A tyrosine on a short strand, between a tryptophan and a histidine, sits at the centre of this site on the head-tail connector protein from Endozoicomonas. Our binder is an 83-residue miniprotein. All structures and outcomes here come from computation, with nothing measured in an experiment.

Target: MTDLLDLTLVKQHIRSDRDDEDDYLKVLAGASIETFQDFTNRTLVDGDTLPEDLVDDEVPMNLTIQQGLLLLIGHWYENREMTTERPLTEIPTATHALWSPYKWYHLGDVEEKTHDASR

Starting binder: QFYLNEEEVLRIARQLRDEYGMDTSKMSIGSQWTQRPAARYGGRLVYYAPVRSPDFPNAYVVLYFDEDGDIEAEFIESLEDLQ

Modelled complex:
């Protein structure tokens, strides 16, 4: 997971030169990647993965996806002292816009949500 | 180039199931659809998106207008088939 996102870049984004938060930032980076995967229904893989090596719902890292991850990490980092019960499930509007083109639909889930009972 | 909502994706999935006998319960379809000219359709613009399932890990669905002007979906196993 940390191989997908450079910790140095995370620190640049949040403007931190501290080394005593690295484990925390790795947790945030991992959480941001899981959030992307849940939102898009895809698995994020290394950006150097060749198209022929992609399987299932894999998507290679790119600059657009990365920017969304950094924005989300920054949001959580700036709000870490706020007493909110659901901050990790909320995606900033800019992150949502950056990630929406990568969203896939797993049809088993969609069909289960729609009822045939009426009409 | 454009994005289908969940209901529209589901309608395409049902068409693939009915026309090709596919098990859509394990299928995934992308939300972003790309347009390109395709020799297979006389050089006309078509729209396509990736489709993945255990039996077809790198396939696509293509939307095109038939001779009657109706929107049709076709399953293809490679983008080379649009050539």
């Amino acid at each position: 997971m940390t191989d997908l996102l450079d910790l140095t870049l995370v620190k640049q984004h949040i403007r931190s030169d501290r080394d005593d938060e690295d484990d925390y930032l790795k947790v945030l980076a991992g959480a941001s990647i899981e959030t992307f995967q849940d939102f898009t229904n895809r698995t994020l893989v290394d950006g150097d993965t060749l198209p022929e090596d992609l399987v299932d719902d894999e998507v290679p890292m790119n600059l657009t996806i990365q920017q969304g991850l950094l924005l989300l990490i920054g949001h959580w980092y700036e709000n870490r002292e706020m007493t909110t019960e659901r901050p990790l499930t909320e995606i900033p509007t800019a992150t949502h816009a950056l990630w929406s083109p990568y969203k896939w639909y797993h049809l088993g889930d969609v069909e289960e949500k729609t009822h045939d009972a009426s009409r | 180039q454009f994005y289908l909502n969940e209901e529209e994706v589901l309608r395409i999935a049902r068409q693939l199931r009915d026309e090709y006998g596919m098990d859509t319960s394990k299928m995934s379809i992308g939300s972003q659809w790309t347009q390109r000219p395709a020799a297979r359709y006389g050089g006309r613009l078509v729209y396509y998106a990736p489709v993945r399932s255990p039996d077809f890990p790198n396939a696509y669905v293509v939307l095109y207008f038939d001779e009657d002007g109706d929107i049709e979906a076709e399953f293809i196993e490679s983008l080379e088939d649009l050539q």

Binder residues M27, I29 and S31 form backbone hydrogen bonds with target L107, Y105 and K103, laying one strand beside another. The binder's first helix rests against target Y105, L107, V110 and E111. Below, every mutation is in the binder, and every residue numbered 100 or higher is the target's.

## Design 1: L10M and M27G

Problem: What happens when L10M in the first helix is combined with M27G in the first strand?

Solution: Predicted affinity decreases, and the starting binder remains the current lead. L10 lay against target V110 and E111, while M27 both hydrogen-bonded to L107 and rested on it. The mutant cannot be placed reliably. Glycine may loosen the strand and forfeit its packing, but the effects of the two mutations cannot be separated.

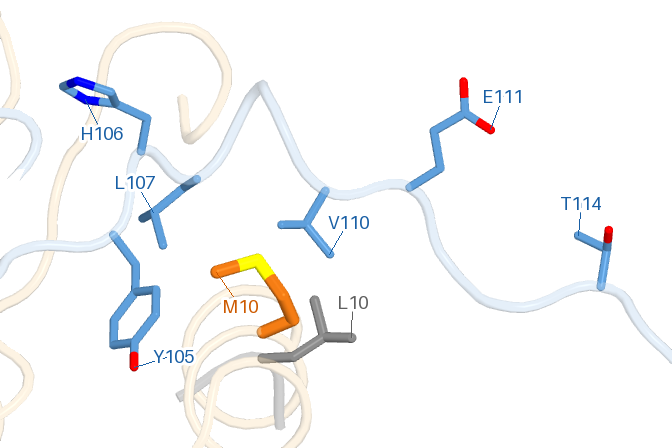
L10M near target V110, E111 and T114, with the old side chain gray, the new one orange and target residues blue. In every panel, a dashed line is a polar contact in that particular model; the discussion ignores those that don't recur across predictions.

## Design 2: S31E

Problem: Does S31E, a negative charge just past the first strand, suit the site?

Solution: It is expected to hurt and is dropped. The serine hydrogen-bonded to the backbone of target K103 and touched Y105. The mutant's position is uncertain, so we can only infer that a longer, charged side chain fits poorly so near the target backbone.

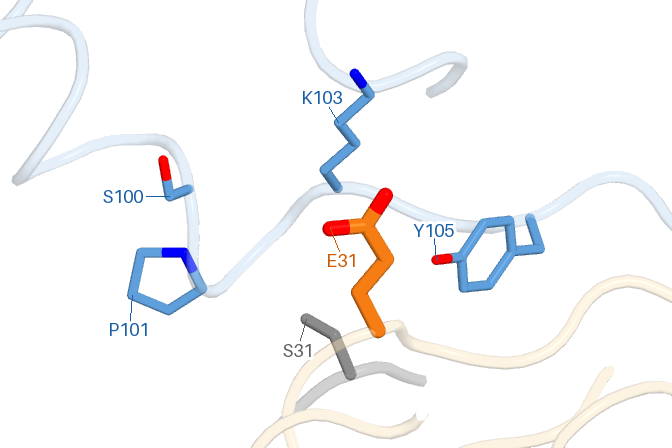
S31E beside target S100, P101, K103 and Y105.

## Design 3: S25M

Problem: What does S25M do in the loop before that strand?

Solution: Predicted affinity is about the same, so serine stays. Methionine leans on target G108 where serine made a backbone hydrogen bond. Binder T24 takes over that bond, perhaps compensating, while some packing on P101, Y105 and V110 disappears elsewhere.

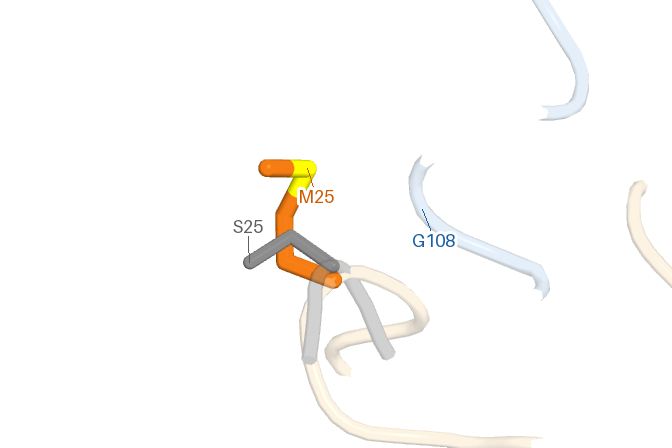
S25M next to target G108.

## Design 4: Y3E and E6R

Problem: Suppose Y3E adds an acid to the N-terminal loop while E6R reverses a charge in the first helix. What follows?

Solution: Predicted affinity increases, and this becomes the current lead. Y3 rested on target P101, whereas E3 only grazes Y105. Position 6 trades packing on Y105 and V110 for a hydrogen bond to the V110 backbone and contact with T114, as arginine's long reach allows. Binder T24 also gains a backbone bond to G108. Either mutation could be responsible.

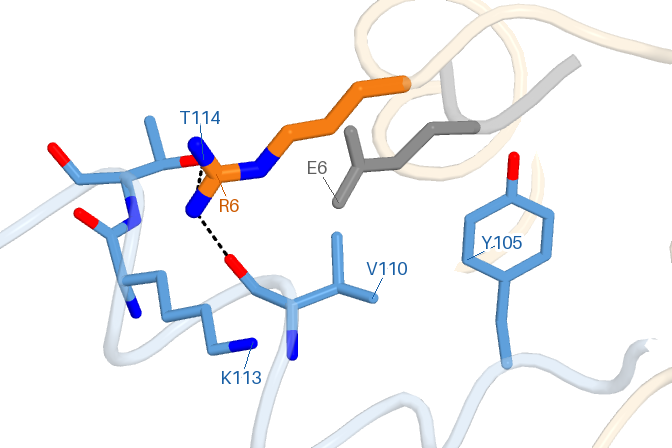
E6R among target Y105, V110, K113 and T114.

## Design 5: P50R

Problem: How does P50R fare in the fourth strand?

Solution: Predicted affinity decreases, so proline is kept. P50 touched target W104 in the starting complex, but arginine finds no lasting partner, and the first helix loses packing on E111 and T114. A compact ring probably suits the tryptophan better than a flexible, charged chain.

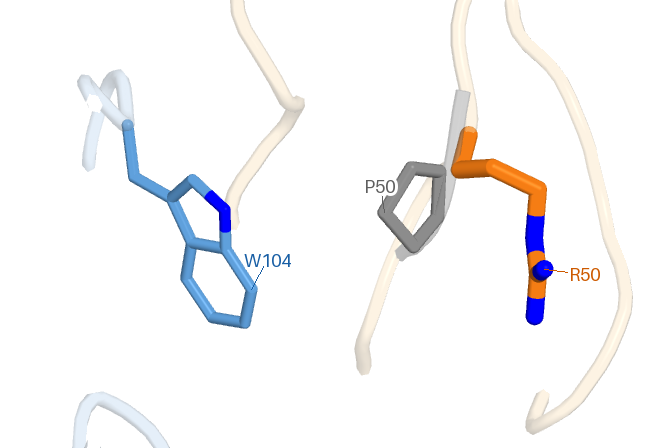
P50R near target W104.

## Design 6: S31A and T34R

Problem: What comes of pairing S31A with T34R in the loop after the first strand?

Solution: Predicted affinity holds level, and the pair is set aside. Alanine loses the hydroxyl's bond to target K103 but keeps the backbone bond and the packing on K103 and Y105. Neither residue at 34 engages the target steadily. Binder E3 gains a salt bridge to K103 and R6 meets Y105, while packing on T114 and W104 is lost.

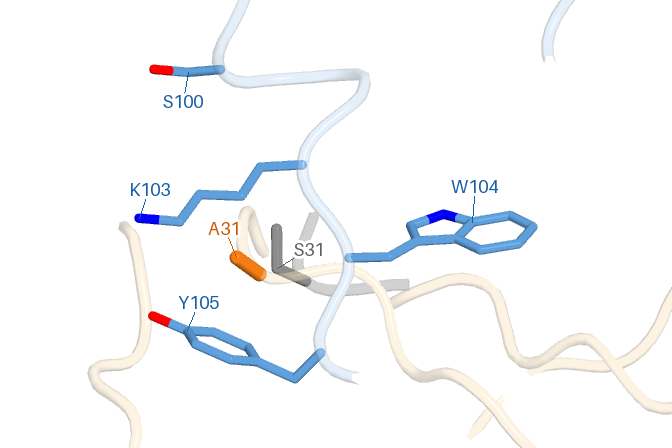
S31A with target S100, K103, W104 and Y105.

## Design 7: S28M

Problem: Does S28M, a longer side chain within the first strand, make a difference?

Solution: Little change in affinity is predicted, and the current lead stands. Serine touched target W104 and hydrogen-bonded to H106, whereas methionine spreads across target D57, W104 and H106. The wider contact may merely offset the missing bond and the helix's lost packing on E111 and T114.

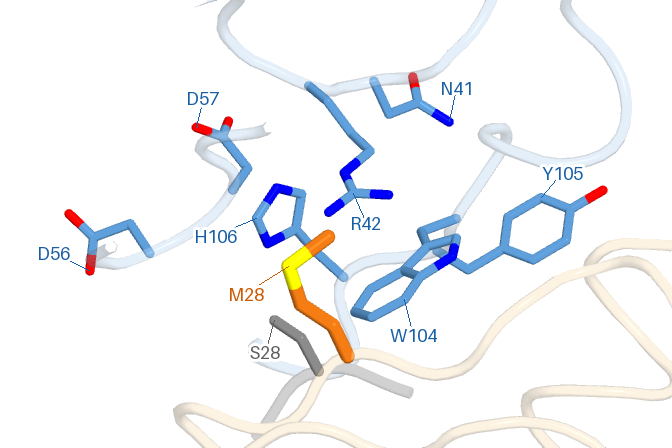
S28M among target residues including D57, W104 and H106.

## Design 8: E3Q and L16K

Problem: What if E3Q removes a charge from the N-terminal loop and L16K adds one to the first helix?

Solution: Predicted affinity decreases sharply, and both are discarded. E3 and L16 only brushed target Y105 and L107, respectively, and the mutant has no dependable placement, so contacts do not explain the drop. Losing the acid may matter, or lysine may disturb a hydrophobic spot.

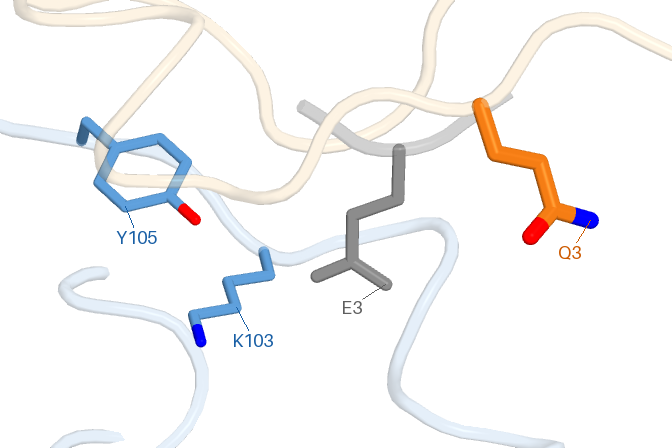
E3Q near target K103 and Y105, with the variant laid onto the earlier design's pose.

## Design 9: R6K

Problem: R6K keeps the positive charge in the first helix. Does the kind of base matter?

Solution: Predicted affinity scarcely moves, and R6 stays. Arginine bonded to the backbone of target V110 and touched T114, while lysine settles on nothing. This suggests that those arginine contacts contribute little.

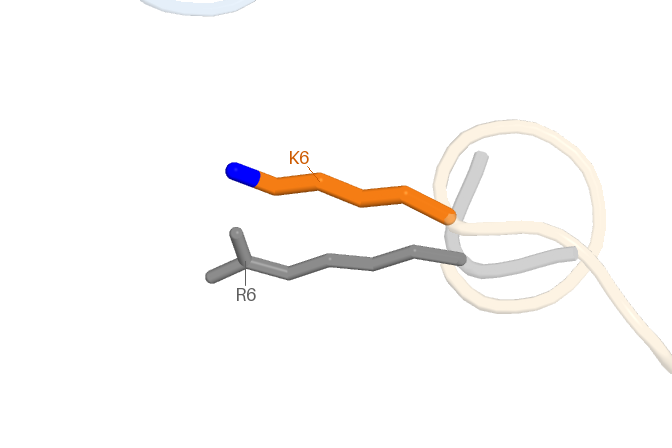
R6K with the old binder laid onto the new pose and no target residue close enough to draw.

## Design 10: L10F

Problem: What does an aromatic ring bring to the first helix through L10F?

Solution: It is expected neither to help nor to hurt, so leucine remains. Leucine reached target V110, E111 and T114, of which phenylalanine keeps only V110. Binder R6 and P50 also lose packing. The position seems to tolerate another hydrophobic shape without rewarding its bulk.

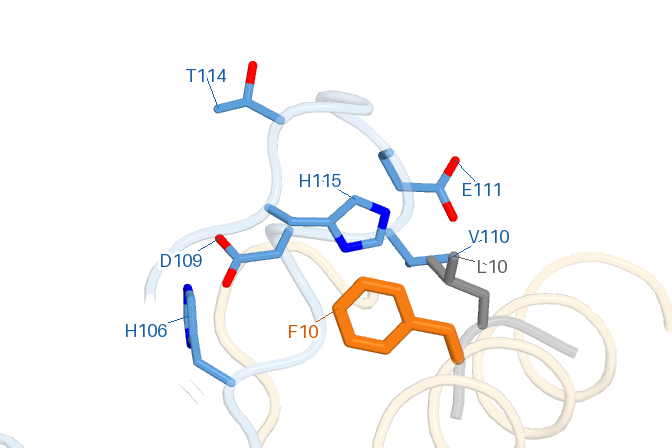
L10F facing target residues including V110, E111 and T114.

## Design 11: S31A

Problem: How does the loop mutation S31A behave alone?

Solution: Predicted affinity increases, and A31 joins the current lead. The backbone bond to target K103 and the packing on K103 and Y105 survive, while the hydroxyl's bond goes. No contact is gained, but a methyl group may be cheaper to bury than a hydroxyl. Comparison with design 6 suggests that T34R cancelled this benefit.

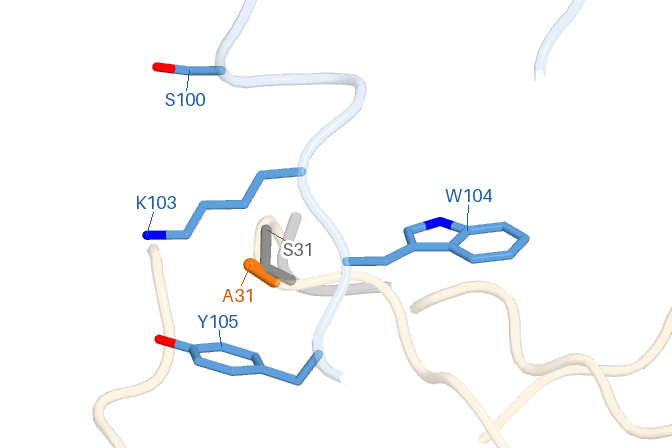
S31A alongside target S100, K103, W104 and Y105.

## Design 12: G30P

Problem: G30P replaces the most flexible residue with the most constrained, inside the first strand. What would you expect?

Solution: The mutation is expected to help and is carried forward. Proline, like glycine, only skims target K103 and W104, but binder V9 now meets V110 and Q32 meets S100. Proline may hold the backbone in a suitable shape, leaving its neighbours I29 and A31 to do the hydrogen bonding.

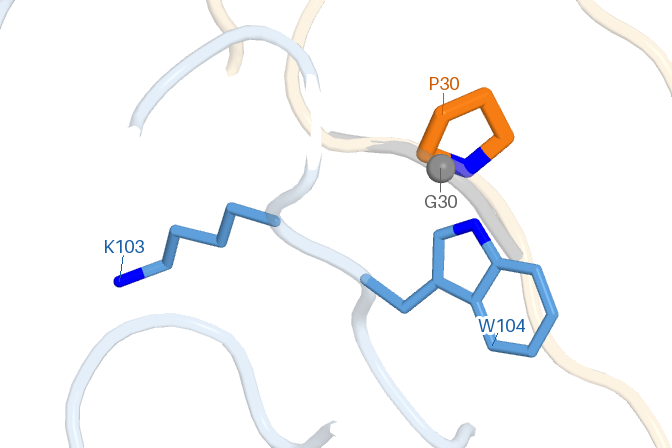
G30P opposite target K103 and W104.

## Design 13: R52S

Problem: What is the effect of shortening a loop side chain with R52S?

Solution: Predicted affinity is essentially unchanged, and R52 is retained. Both residues touch target W104. Binder S28 gains contact with that ring as Q32 leaves P101. Neither length nor charge appears essential at 52.

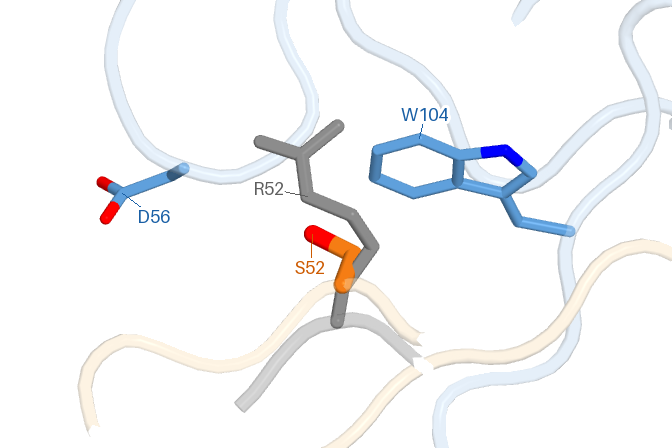
R52S near target D56 and W104.

## Design 14: R6E

Problem: R6E returns a position in the first helix to its original glutamate. How does that compare?

Solution: Predicted affinity increases, making this the current lead. Arginine hydrogen-bonded to target V110 and T114 but lay against K113, another positive charge. Glutamate forms a salt bridge with K113 and rests on Y105. Turning repulsion into attraction plausibly outweighs the lost bonds and binder L10's lost contact with V110.

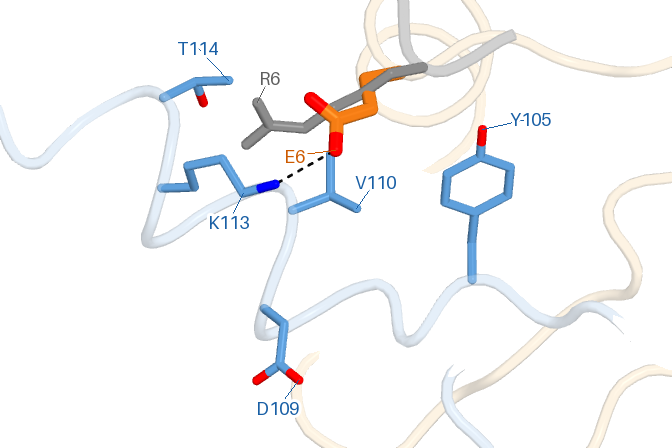
R6E among target Y105, V110, K113 and T114.

## Design 15: E3Y

Problem: And if E3Y returns the N-terminal loop to its original tyrosine?

Solution: A large decrease in affinity is predicted, so E3 stays. Glutamate was only at the fringe of target S100 and K103. Tyrosine sits on P101 and packing grows elsewhere, but binder L4 loses its backbone hydrogen bond to Y105. The acid may favor that loop arrangement, perhaps through attraction to K103. This fits design 8 and points to Y3E as the useful mutation in design 4.

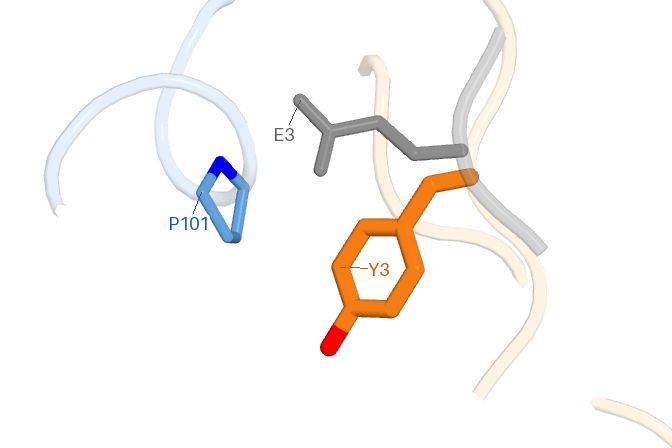
E3Y beside target P101, with the old binder laid onto the new pose.

## Design 16: Q32V and R52I

Problem: What happens when Q32V and R52I make two loop positions hydrophobic?

Solution: Predicted affinity stays about where it was, and neither is adopted. Position 32 still touches target S100, and 52 still touches W104. These contacts apparently do not depend on polar groups.

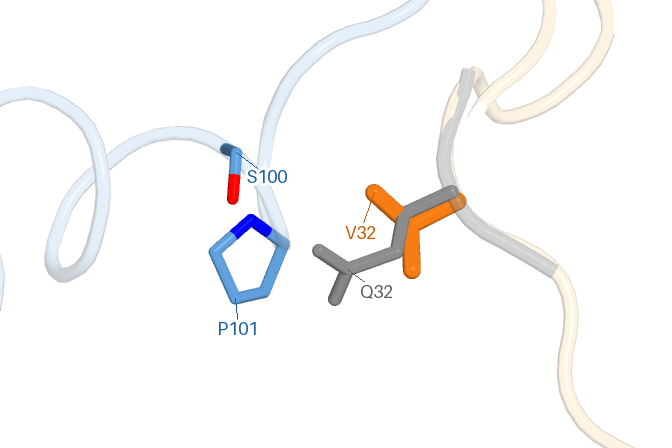
Q32V near target S100 and P101.

## Design 17: A31V and Q32W

Problem: How does the loop after the first strand respond to the larger side chains of A31V and Q32W?

Solution: Together they are expected to hurt, leaving the current lead in place. Valine keeps alanine's contacts and adds target W104, while tryptophan stays on S100. Despite new packing elsewhere, binder T24 loses its backbone bond to G108 and S28 its packing on H106. Bulk may shift the strand, though neither mutation can be singled out.

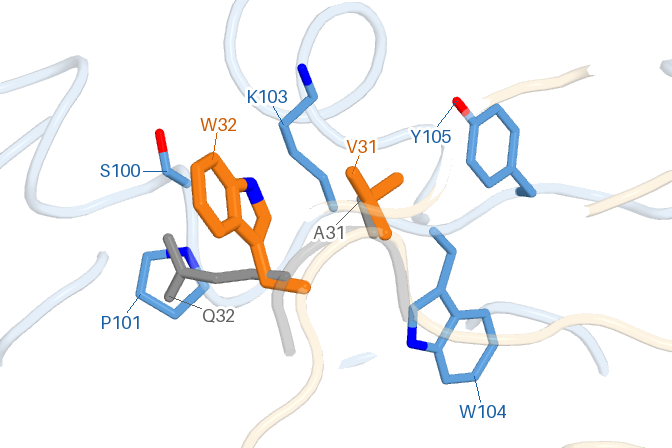
A31V and Q32W with target S100, P101, K103, W104 and Y105.

## Design 18: V9A

Problem: What does trimming a side chain in the first helix with V9A do?

Solution: No appreciable change in affinity is predicted, and valine stays. Alanine keeps target Y105 but lets go of V110, and binder T24 loses L107. Binder L4 and E6 make new contacts with Y105, and E6 reaches V110, which may compensate.

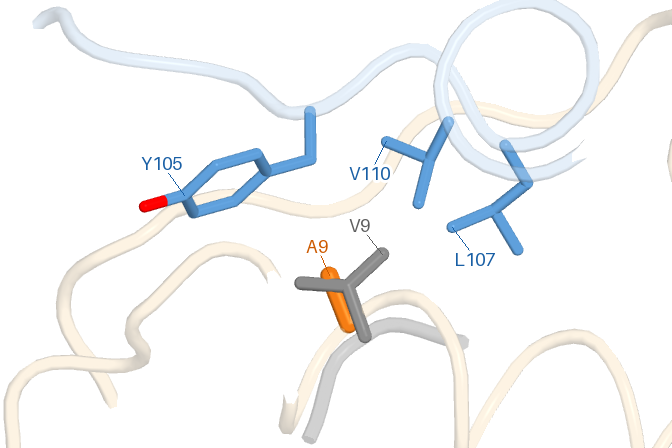
V9A beside target Y105, L107 and V110.

## What the target wants

The best binder overall is design 14, carrying Y3E, G30P and S31A, with a predicted affinity far above that of the start.

Final binder: QFELNEEEVLRIARQLRDEYGMDTSKMSIPAQWTQRPAARYGGRLVYYAPVRSPDFPNAYVVLYFDEDGDIEAEFIESLEDLQ

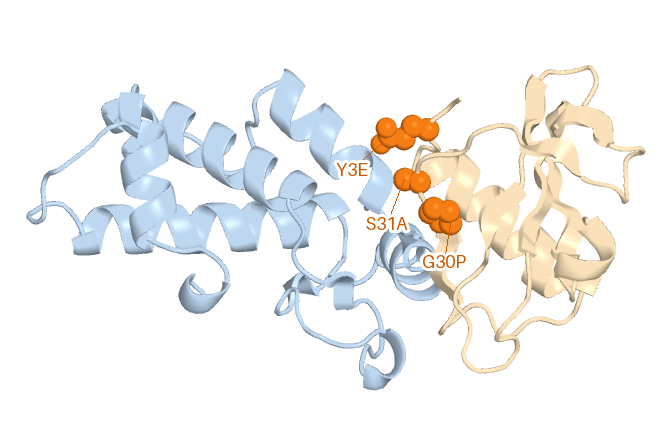
The whole final complex, with the target pale blue, the binder pale orange and side chains that differ from the start as orange spheres.

The predictions favor a binder that pairs its backbone with the target's, joining T24, M27, I29 and A31 to target G108, L107, Y105 and K103. Along this stretch they prefer a rigid proline at 30 and a small, nonpolar alanine at 31. On the helix, hydrophobic V9, L10 and A13 cover the target from Y105 to T114, flanked by salt bridges from E6 to target K113 and from R17 to target E111. Glutamate is strongly favored over tyrosine at 3, despite its slight direct contact.

Positions 9, 10, 25, 28, 32 and 52 each accept some substitution without predicted gain. The predictions disfavor glutamate at 31, arginine at 50, a positive charge at 6 and probably arginine at 34. They also disfavor L10M with M27G, E3Q with L16K, and A31V with Q32W, each tested only as a pair. Overall, they favor preserved backbone pairing and well-matched charges over added bulk.